# Substitutions in a minibinder against a bacterial DUF2000 protein

The target is a bacterial DUF2000 domain-containing protein.

Target sequence: MDHIKPEMNIKKCVLIIDHTQPTGIIANTASVLSITLGKCTENIIGHDVYDRQGEKHPGITQIPIPILGATADKIKEIRKNILSLPIEDMVVVDFSDIAQQSKTYDHYESTMLMADENHIRYIGIALYGDKKIINKATGNLSLIR

Starting binder sequence: MMSLEELFDQLQYYKENGASKEELANIGKQYLDEFKAELDDGDDEDEYHSAMQDIAYYLNQYLGIDADAIYDVLRR

Backbone model:
């Protein structure tokens, strides 16, 4: 019987994505958020591993990444509440309707510069940081389905 | 009461020994019922909801149970 070692991880990672979106959009949003998250963190990606024949497989995430479903309004509320906290090392990544509709990064940049944040709709966000804070903010959300 | 890690070990054992998806979800539900029964008046329910989310993640990602089926059981 395999025993999963207890890891007392004080950090948690979640994605929260607008569950009204089509499956392909949800999958793409999760991918975009995770790429930025991987760049912004030092501990999510594990080391490379080897199979029985000695072939190297690049390291992948070493932590759970629950993908939670919520409405865009709820996602925005959570993002605002997290950003209001006096915390030093919470990673917050967003993917907005502006990003979704922009065909180039230059267009995304210029549109964002003129945007009123009150009118931005977040398709998804990623959070990485203190487990207690993330659980309090997101623990009552269900896995996306 | 047992830890979540002990619960997950138990779930893996039962799956390897032929337990159905519904039986596995019911074991998770029993754990949550015990968790809720041990809450005192005025205790923060945030830990209960977080435990449910962790159990749902394990059932879904490690045991291959559909999320709708999981929540049909855990939220009874």
């Amino acid at each position: 019987m395999d025993h999963i070692k207890p890891e007392m991880n004080i950090k948690k990672c979640v994605l929260i994505i607008d569950h009204t979106q089509p499956t392909g959009i949800i999958a793409n949003t999760a991918s975009v958020l995770s790429i930025t998250l991987g760049k912004c963190t030092e501990n999510i990606i594990g080391h490379d591993v080897y199979d029985r024949q000695g072939e190297k497989h690049p390291g992948i995430t070493q932590i759970p990444i629950p993908i939670l479903g919520a409405t865009a309004d709820k996602i925005k509320e959570i993002r605002k509440n997290i950003l209001s906290l006096p915390i030093e090392d919470m990673v917050v990544v967003d993917f907005s309707d502006i990003a979704q509709q922009s065909k180039t990064y230059d267009h995304y940049e210029s549109t964002m510069l003129m945007a009123d944040e009150n009118h931005i709709r977040y398709i998804g966000i990623a959070l990485y940081g203190d487990k207690k804070i993330i659980n309090k903010a997101t623990g009552n959300l269900s896995l996306i389905r | 009461m047992m830890s979540l890690e002990e619960l997950f070990d138990q779930l893996q054992y039962y799956k390897e020994n032929g337990a159905s998806k519904e039986e596995l979800a019911n074991i998770g539900k029993q754990y949550l019922d015990e968790f809720k029964a041990e809450l005192d008046d005025g205790d923060d329910e945030d830990e209960y909801h977080s435990a449910m989310q962790d159990i749902a993640y394990y059932l879904n990602q490690y045991l291959g149970i559909d999320a709708d089926a999981i929540y049909d059981v855990l939220r009874r």

All structures and outcomes here are computed predictions, and none has been tested experimentally.

## Trial 1: Binder position 50

The first substitution is serine 50 to alanine, where the serine packs against the target's Asn135. The variant is a better predicted binder and becomes the parent sequence. Ala50 keeps the contact, so the hydroxyl appears dispensable, and alanine's preference for helices may steady helix 3.

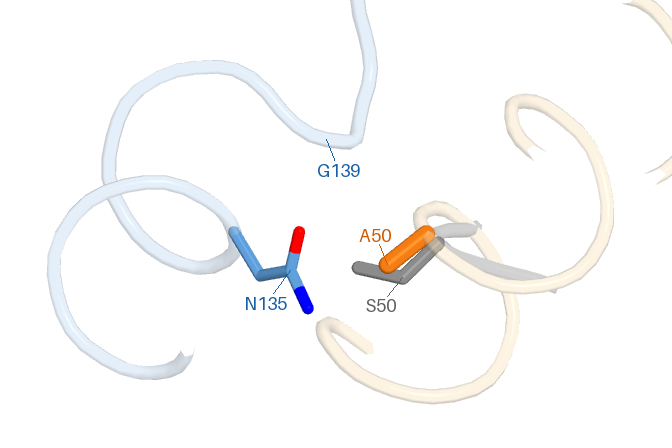
Serine 50 to alanine near Asn135 and Gly139, with the old side chain gray, the new one orange and target residues blue. The close-ups each come from a single predicted structure, whose polar contacts are dashed; the text goes by what most predictions agree on, which may be fewer bonds.

## Trial 2: Binder positions 9 and 68

Aspartate 9 to glutamate, which has no steady target contact, accompanies aspartate 68 to serine, at a salt bridge with the target's Arg145. Predicted affinity decreases, and the pair is dropped. Ser68 only grazes Arg145, and the binder's Ala67 and Tyr71 stop packing against it. Losing the charge pair is a plausible cause.

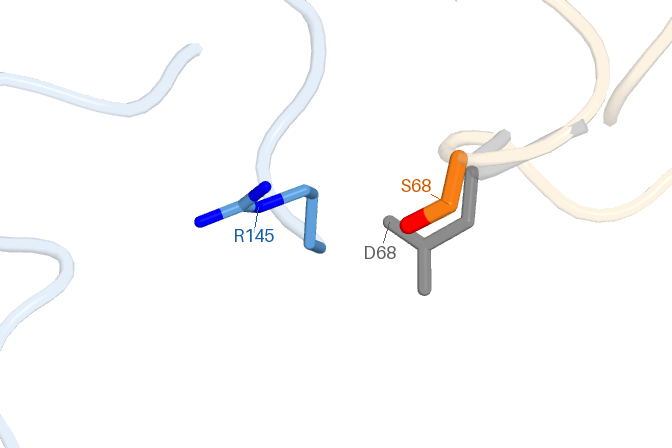
Aspartate 68 to serine beside target Arg145.

## Trial 3: Binder position 8

Phenylalanine 8 to threonine changes a helix 1 residue with no lasting target contact. The design ranks lower and is set aside. Thr8 makes no steady contact either, while the binder's Gln53 gains a hydrogen bond to the target's Gly139 backbone. The contacts do not explain the decline; the ring may support the binder's own fold.

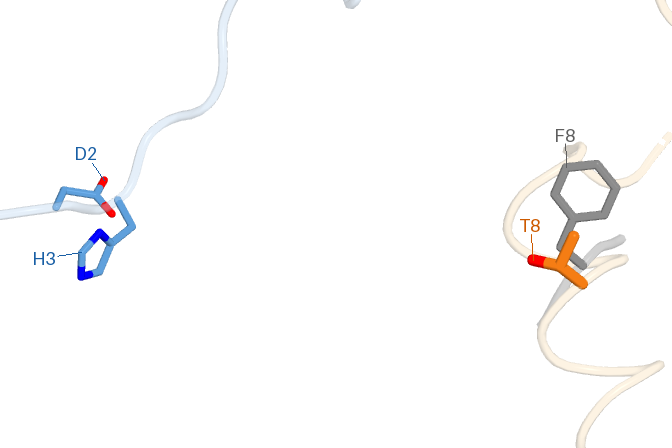
Phenylalanine 8 to threonine, with target Asp2 and His3.

## Trial 4: Binder position 49

Histidine 49 to proline replaces a helix 3 residue resting on the target's Asn140. Predicted binding is essentially unchanged, so the parent sequence stays. Pro49 also rests on Asn140, and the binder's Asp46 gains a hydrogen bond to the target's Lys136 backbone. The imidazole seems unnecessary.

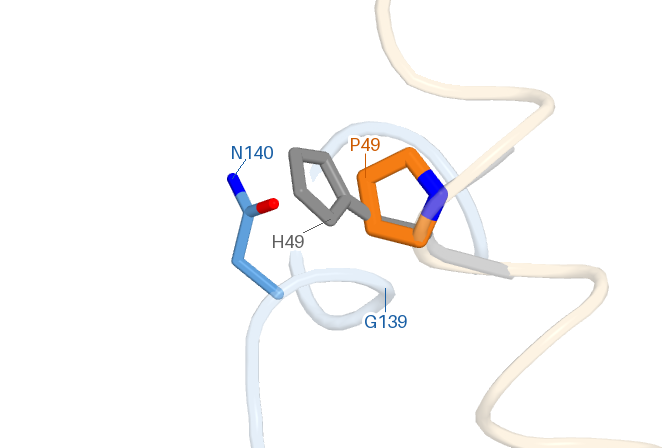
Histidine 49 to proline near target Gly139 and Asn140.

## Trial 5: Binder positions 49 and 67

Histidine 49 to proline returns with alanine 67 to valine; the old residues touch the target's Asn140 and Arg145, respectively. This design is predicted to bind more tightly, and both substitutions are carried forward. Pro49 keeps its contact, and Val67 reaches the target's Leu143 as well as Arg145, though the binder's Tyr71 stops packing on Arg145. Since proline alone is neutral, the gain probably comes from valine's added hydrophobic packing.

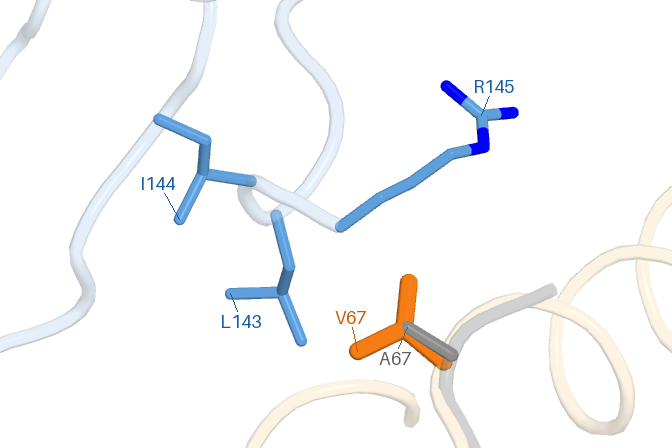
Alanine 67 to valine beside target Leu143, Ile144 and Arg145.

## Trial 6: Binder positions 56 and 68

Alanine 56 to asparagine is paired with aspartate 68 to isoleucine. The alanine packs on the target's Leu143, while the aspartate lies against Arg145 in a salt bridge. Predicted affinity decreases sharply, and neither is kept. Asn56 hardly meets Leu143, and Ile68 has no steady contact. A polar amide beside leucine and the missing charge pair could both contribute.

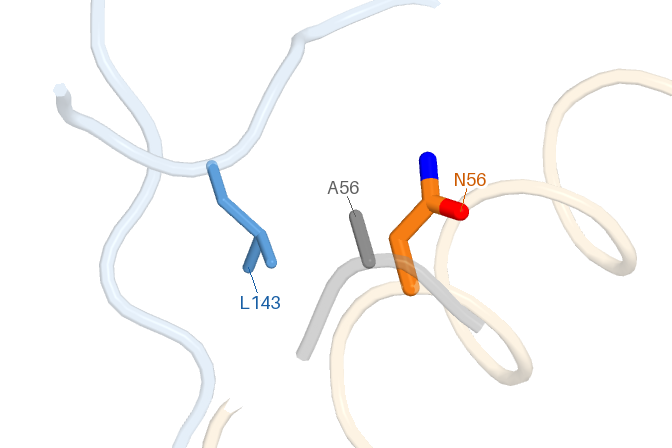
Alanine 56 to asparagine beside target Leu143.

## Trial 7: Binder positions 46 and 62

Aspartate 46 to asparagine alters a residue packed on the target's Lys136, and tyrosine 62 to glutamine alters one without steady target contact. The pair is predicted to boost binding and joins the parent sequence. Asn46 hydrogen-bonds to the Lys136 backbone, while Gln62 stays off the interface. The binder's Asp44 now packs on Lys136, Pro49 packs on the target's Gly139, and Ala50 forms a backbone-to-backbone hydrogen bond with that glycine. Closer seating of helix 3 may explain the gain, though neither substitution is tested alone.

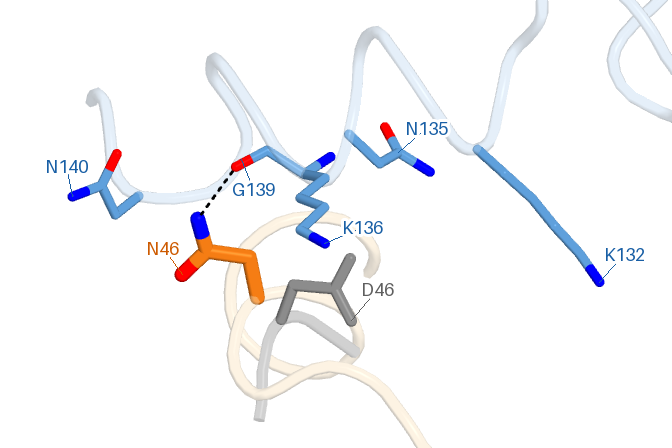
Aspartate 46 to asparagine among target Asn135, Lys136, Gly139 and Asn140.

## Trial 8: Binder positions 58 and 71

Tyrosine 58 to glutamate comes with tyrosine 71 to tryptophan. Tyr58 has no steady target contact, whereas Tyr71 packs on the target's Ser142 and hydrogen-bonds to the Leu143 backbone. The result is a much poorer predicted binder and is discarded. Trp71 keeps the packing without the hydrogen bond, and the binder's Ala56 and Val67 lose Leu143. The larger ring may disrupt this patch, or Glu58 may unsettle the fold.

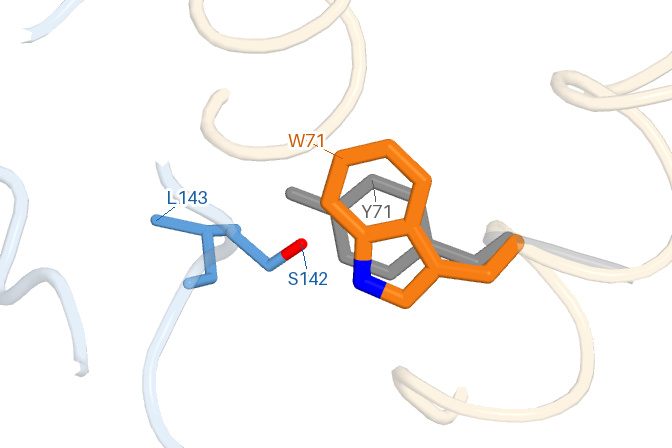
Tyrosine 71 to tryptophan beside target Ser142 and Leu143.

## Trial 9: Binder positions 46 and 49

Asparagine 46 to phenylalanine and proline 49 to lysine replace residues that bond to the target's Lys136 backbone and pack on Gly139 and Asn140, respectively. The variant is predicted to bind more weakly, so the parent sequence stands. Phe46 packs on Asn135 and Lys136, while Lys49 touches only Asn140. The binder also loses Asp44's packing, Ala50's backbone bond and Asp54's salt bridge to the target's Lys131. Bulkier side chains may hold helix 3 away.

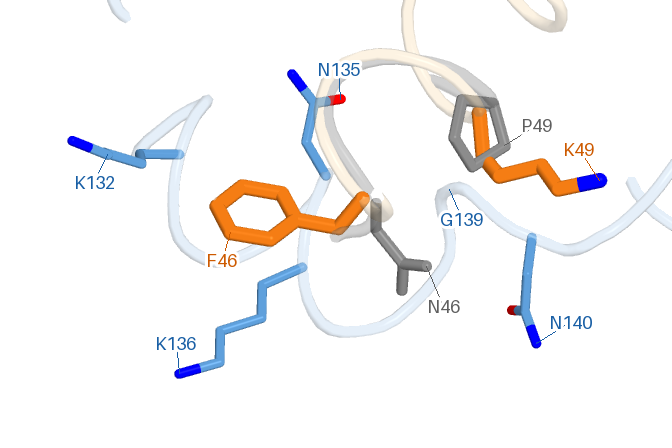
Asparagine 46 to phenylalanine and proline 49 to lysine near target Asn135, Lys136, Gly139 and Asn140.

## Trial 10: Binder positions 53 and 71

Glutamine 53 to valine is combined with tyrosine 71 to glycine. The glutamine packs on the target's Leu68 and hydrogen-bonds to Lys12 and the backbones of Thr138 and Leu141; the tyrosine engages Ser142 and Leu143. The design ranks far lower and is dropped. Val53 touches only Leu143, Gly71 makes no steady contact, and the binder's Ala56 and Val67 leave Leu143. New contacts at binder positions 44, 46 and 47 apparently cannot offset the lost hydrogen bonds and packing.

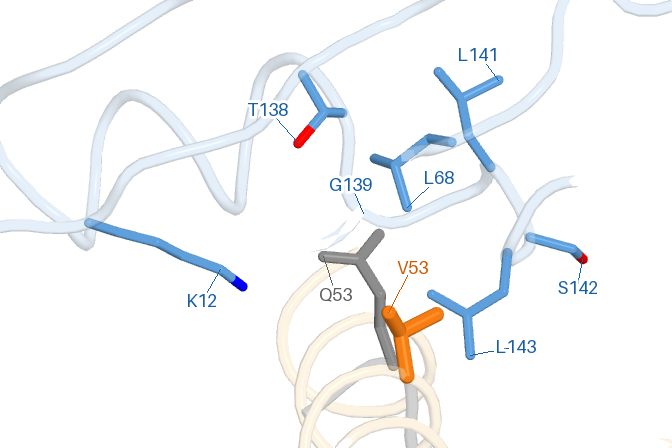
Glutamine 53 to valine amid target Lys12, Leu68, Thr138, Leu141 and Leu143.

## Trial 11: Binder positions 49 and 68

Proline 49 to alanine, against the target's Gly139 and Asn140, accompanies aspartate 68 to glutamate, at the Arg145 salt bridge. Together they are predicted to diminish binding, and neither is retained. Glu68 preserves the bridge, but Ala49 loses Gly139, and the binder's Asn46 and Ala50 lose their bonds to the target backbone. Proline may help position this part of helix 3.

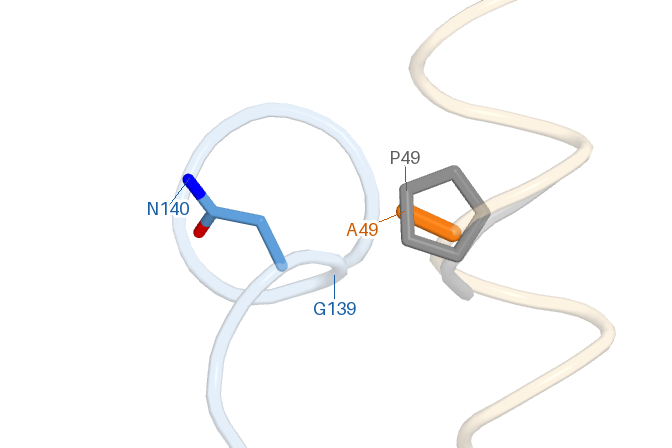
Proline 49 to alanine near target Gly139 and Asn140.

## Trial 12: Binder positions 44 and 75

Aspartate 44 to glutamine changes a loop residue lying on the target's Lys136, and arginine 75 to lysine changes a hydrogen-bond partner of Ser142. Predicted affinity decreases, leaving the parent sequence in place. Lys75 keeps its bond, but Gln44 loses Lys136. The binder's Asn46 bond, Pro49's contact with Gly139 and Ala50's bond also disappear, suggesting that the aspartate helps hold this cluster together.

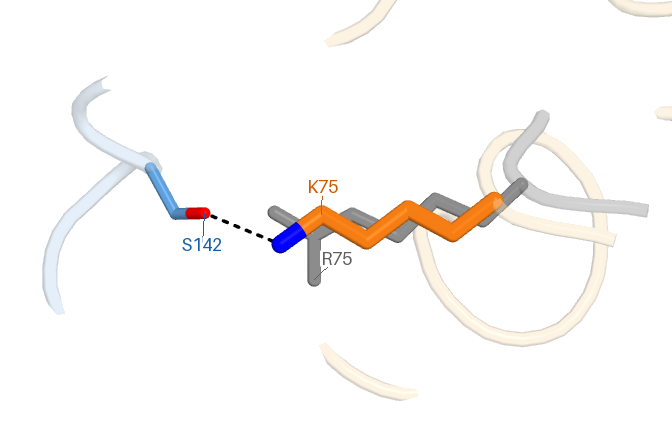
Arginine 75 to lysine beside target Ser142.

## Trial 13: Binder positions 44 and 57

Aspartate 44 to valine, at the Lys136 contact, is joined by tyrosine 57 to phenylalanine. The tyrosine covers the target's Pro64, Ile65, Pro66 and Leu143 and hydrogen-bonds to the Ile65 backbone. The variant ranks lower and is not kept. Phe57 retains the packing but lacks the bonding hydroxyl, Val44 loses Lys136, and the cluster at binder positions 46, 49 and 50 loosens again. Either substitution could be responsible.

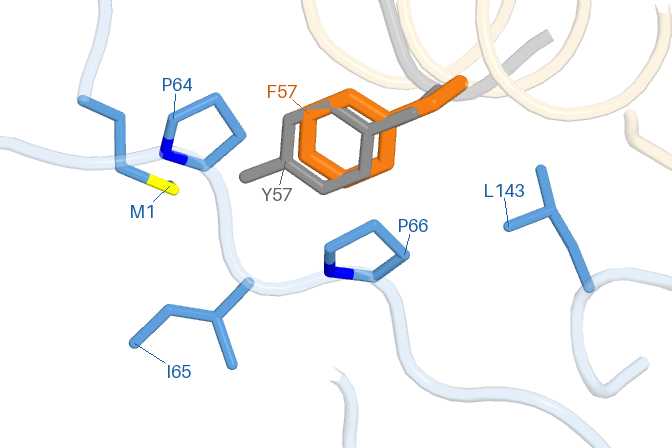
Tyrosine 57 to phenylalanine against target Pro64, Ile65, Pro66 and Leu143.

## Trial 14: Binder positions 16 and 46

Glutamate 16 to methionine, off the interface, comes with asparagine 46 to threonine, at the bond to the target's Lys136 backbone. This is a poorer predicted binder, so the parent sequence remains. Thr46 merely packs on Lys136, and the binder loses Asp44's packing and both contacts with Gly139. Threonine may be too short to reproduce the amide's bond.

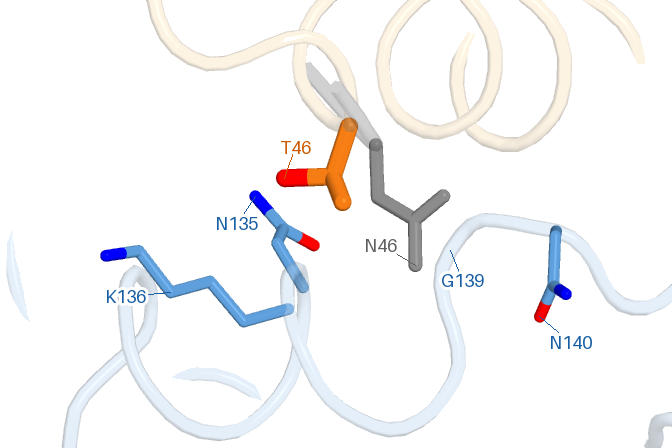
Asparagine 46 to threonine near target Asn135, Lys136, Gly139 and Asn140.

## Trial 15: Binder positions 44 and 57

Aspartate 44 to lysine and tyrosine 57 to tryptophan revisit the contacts with the target's Lys136 and Pro64–Pro66 loop. The design is predicted to bind more weakly and is set aside. Trp57 packs on both prolines and Leu143 but loses Ile65, including the hydrogen bond. Lys44 makes no steady contact, and the neighboring cluster loosens, as with every replacement of Asp44. Both changes may contribute.

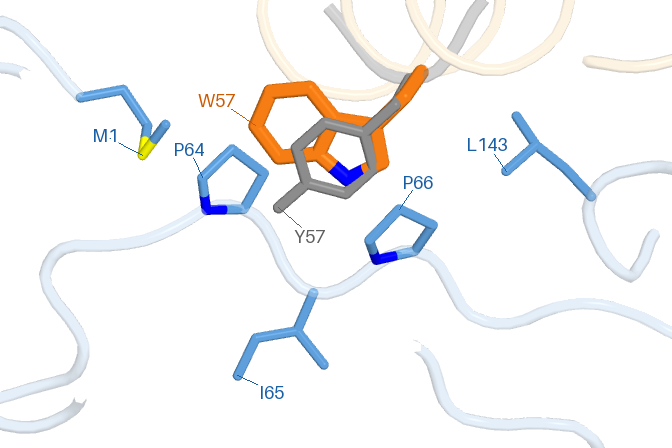
Tyrosine 57 to tryptophan against target Pro64, Ile65, Pro66 and Leu143.

## Trial 16: Binder positions 54 and 62

Aspartate 54 to glutamate, at salt bridges with the target's Lys12 and Lys131, accompanies glutamine 62 to histidine, off the interface. Predicted affinity holds about level, and the parent sequence is retained. Glu54 bridges only to Lys131, and His62 makes no steady contact, so one charge pair may suffice here.

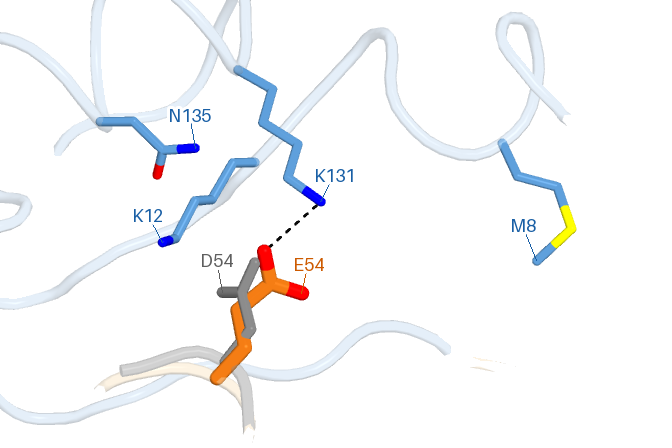
Aspartate 54 to glutamate near target Lys12 and Lys131.

## What the predictions favor

The best design comes from trial 7 and carries Asn46, Pro49, Ala50, Gln62 and Val67. It ranks far above the start, with a confidently predicted interface.

Final binder sequence: MMSLEELFDQLQYYKENGASKEELANIGKQYLDEFKAELDDGDDENEYPAAMQDIAYYLNQQLGIDVDAIYDVLRR

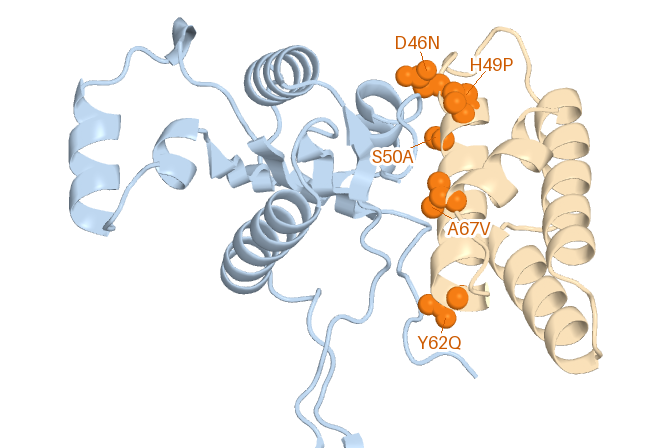
The final complex, with the target pale blue, the binder pale orange and side chains that differ from the start as orange spheres.

The predictions favor a binder that hydrogen-bonds to the target's exposed backbone: Asn46 to Lys136, Ala50's own backbone to Gly139, Gln53 to Thr138 and Leu141, Tyr57 to Ile65, and Tyr71 to Leu143. Asp44 and compact residues at binder positions 49 and 50 appear to support the fit around the target's Lys136 and Gly139.

The target's Leu143 suits nonpolar packing from the binder's Ala56, Tyr57 and Val67. Acidic side chains at binder positions 54 and 68 complement the target's lysines and Arg145, while binder position 75 supplies a hydrogen bond to Ser142.

The changes to avoid are those that add bulk at binder positions 46 and 49, replace Asp44, Gln53 or the tyrosines at 57 and 71, put a polar group at 56, or remove the charge at 68. These cautions come from paired substitutions, so individual effects remain uncertain. The binder's Phe8 is also worth keeping, despite making no steady contact with the target.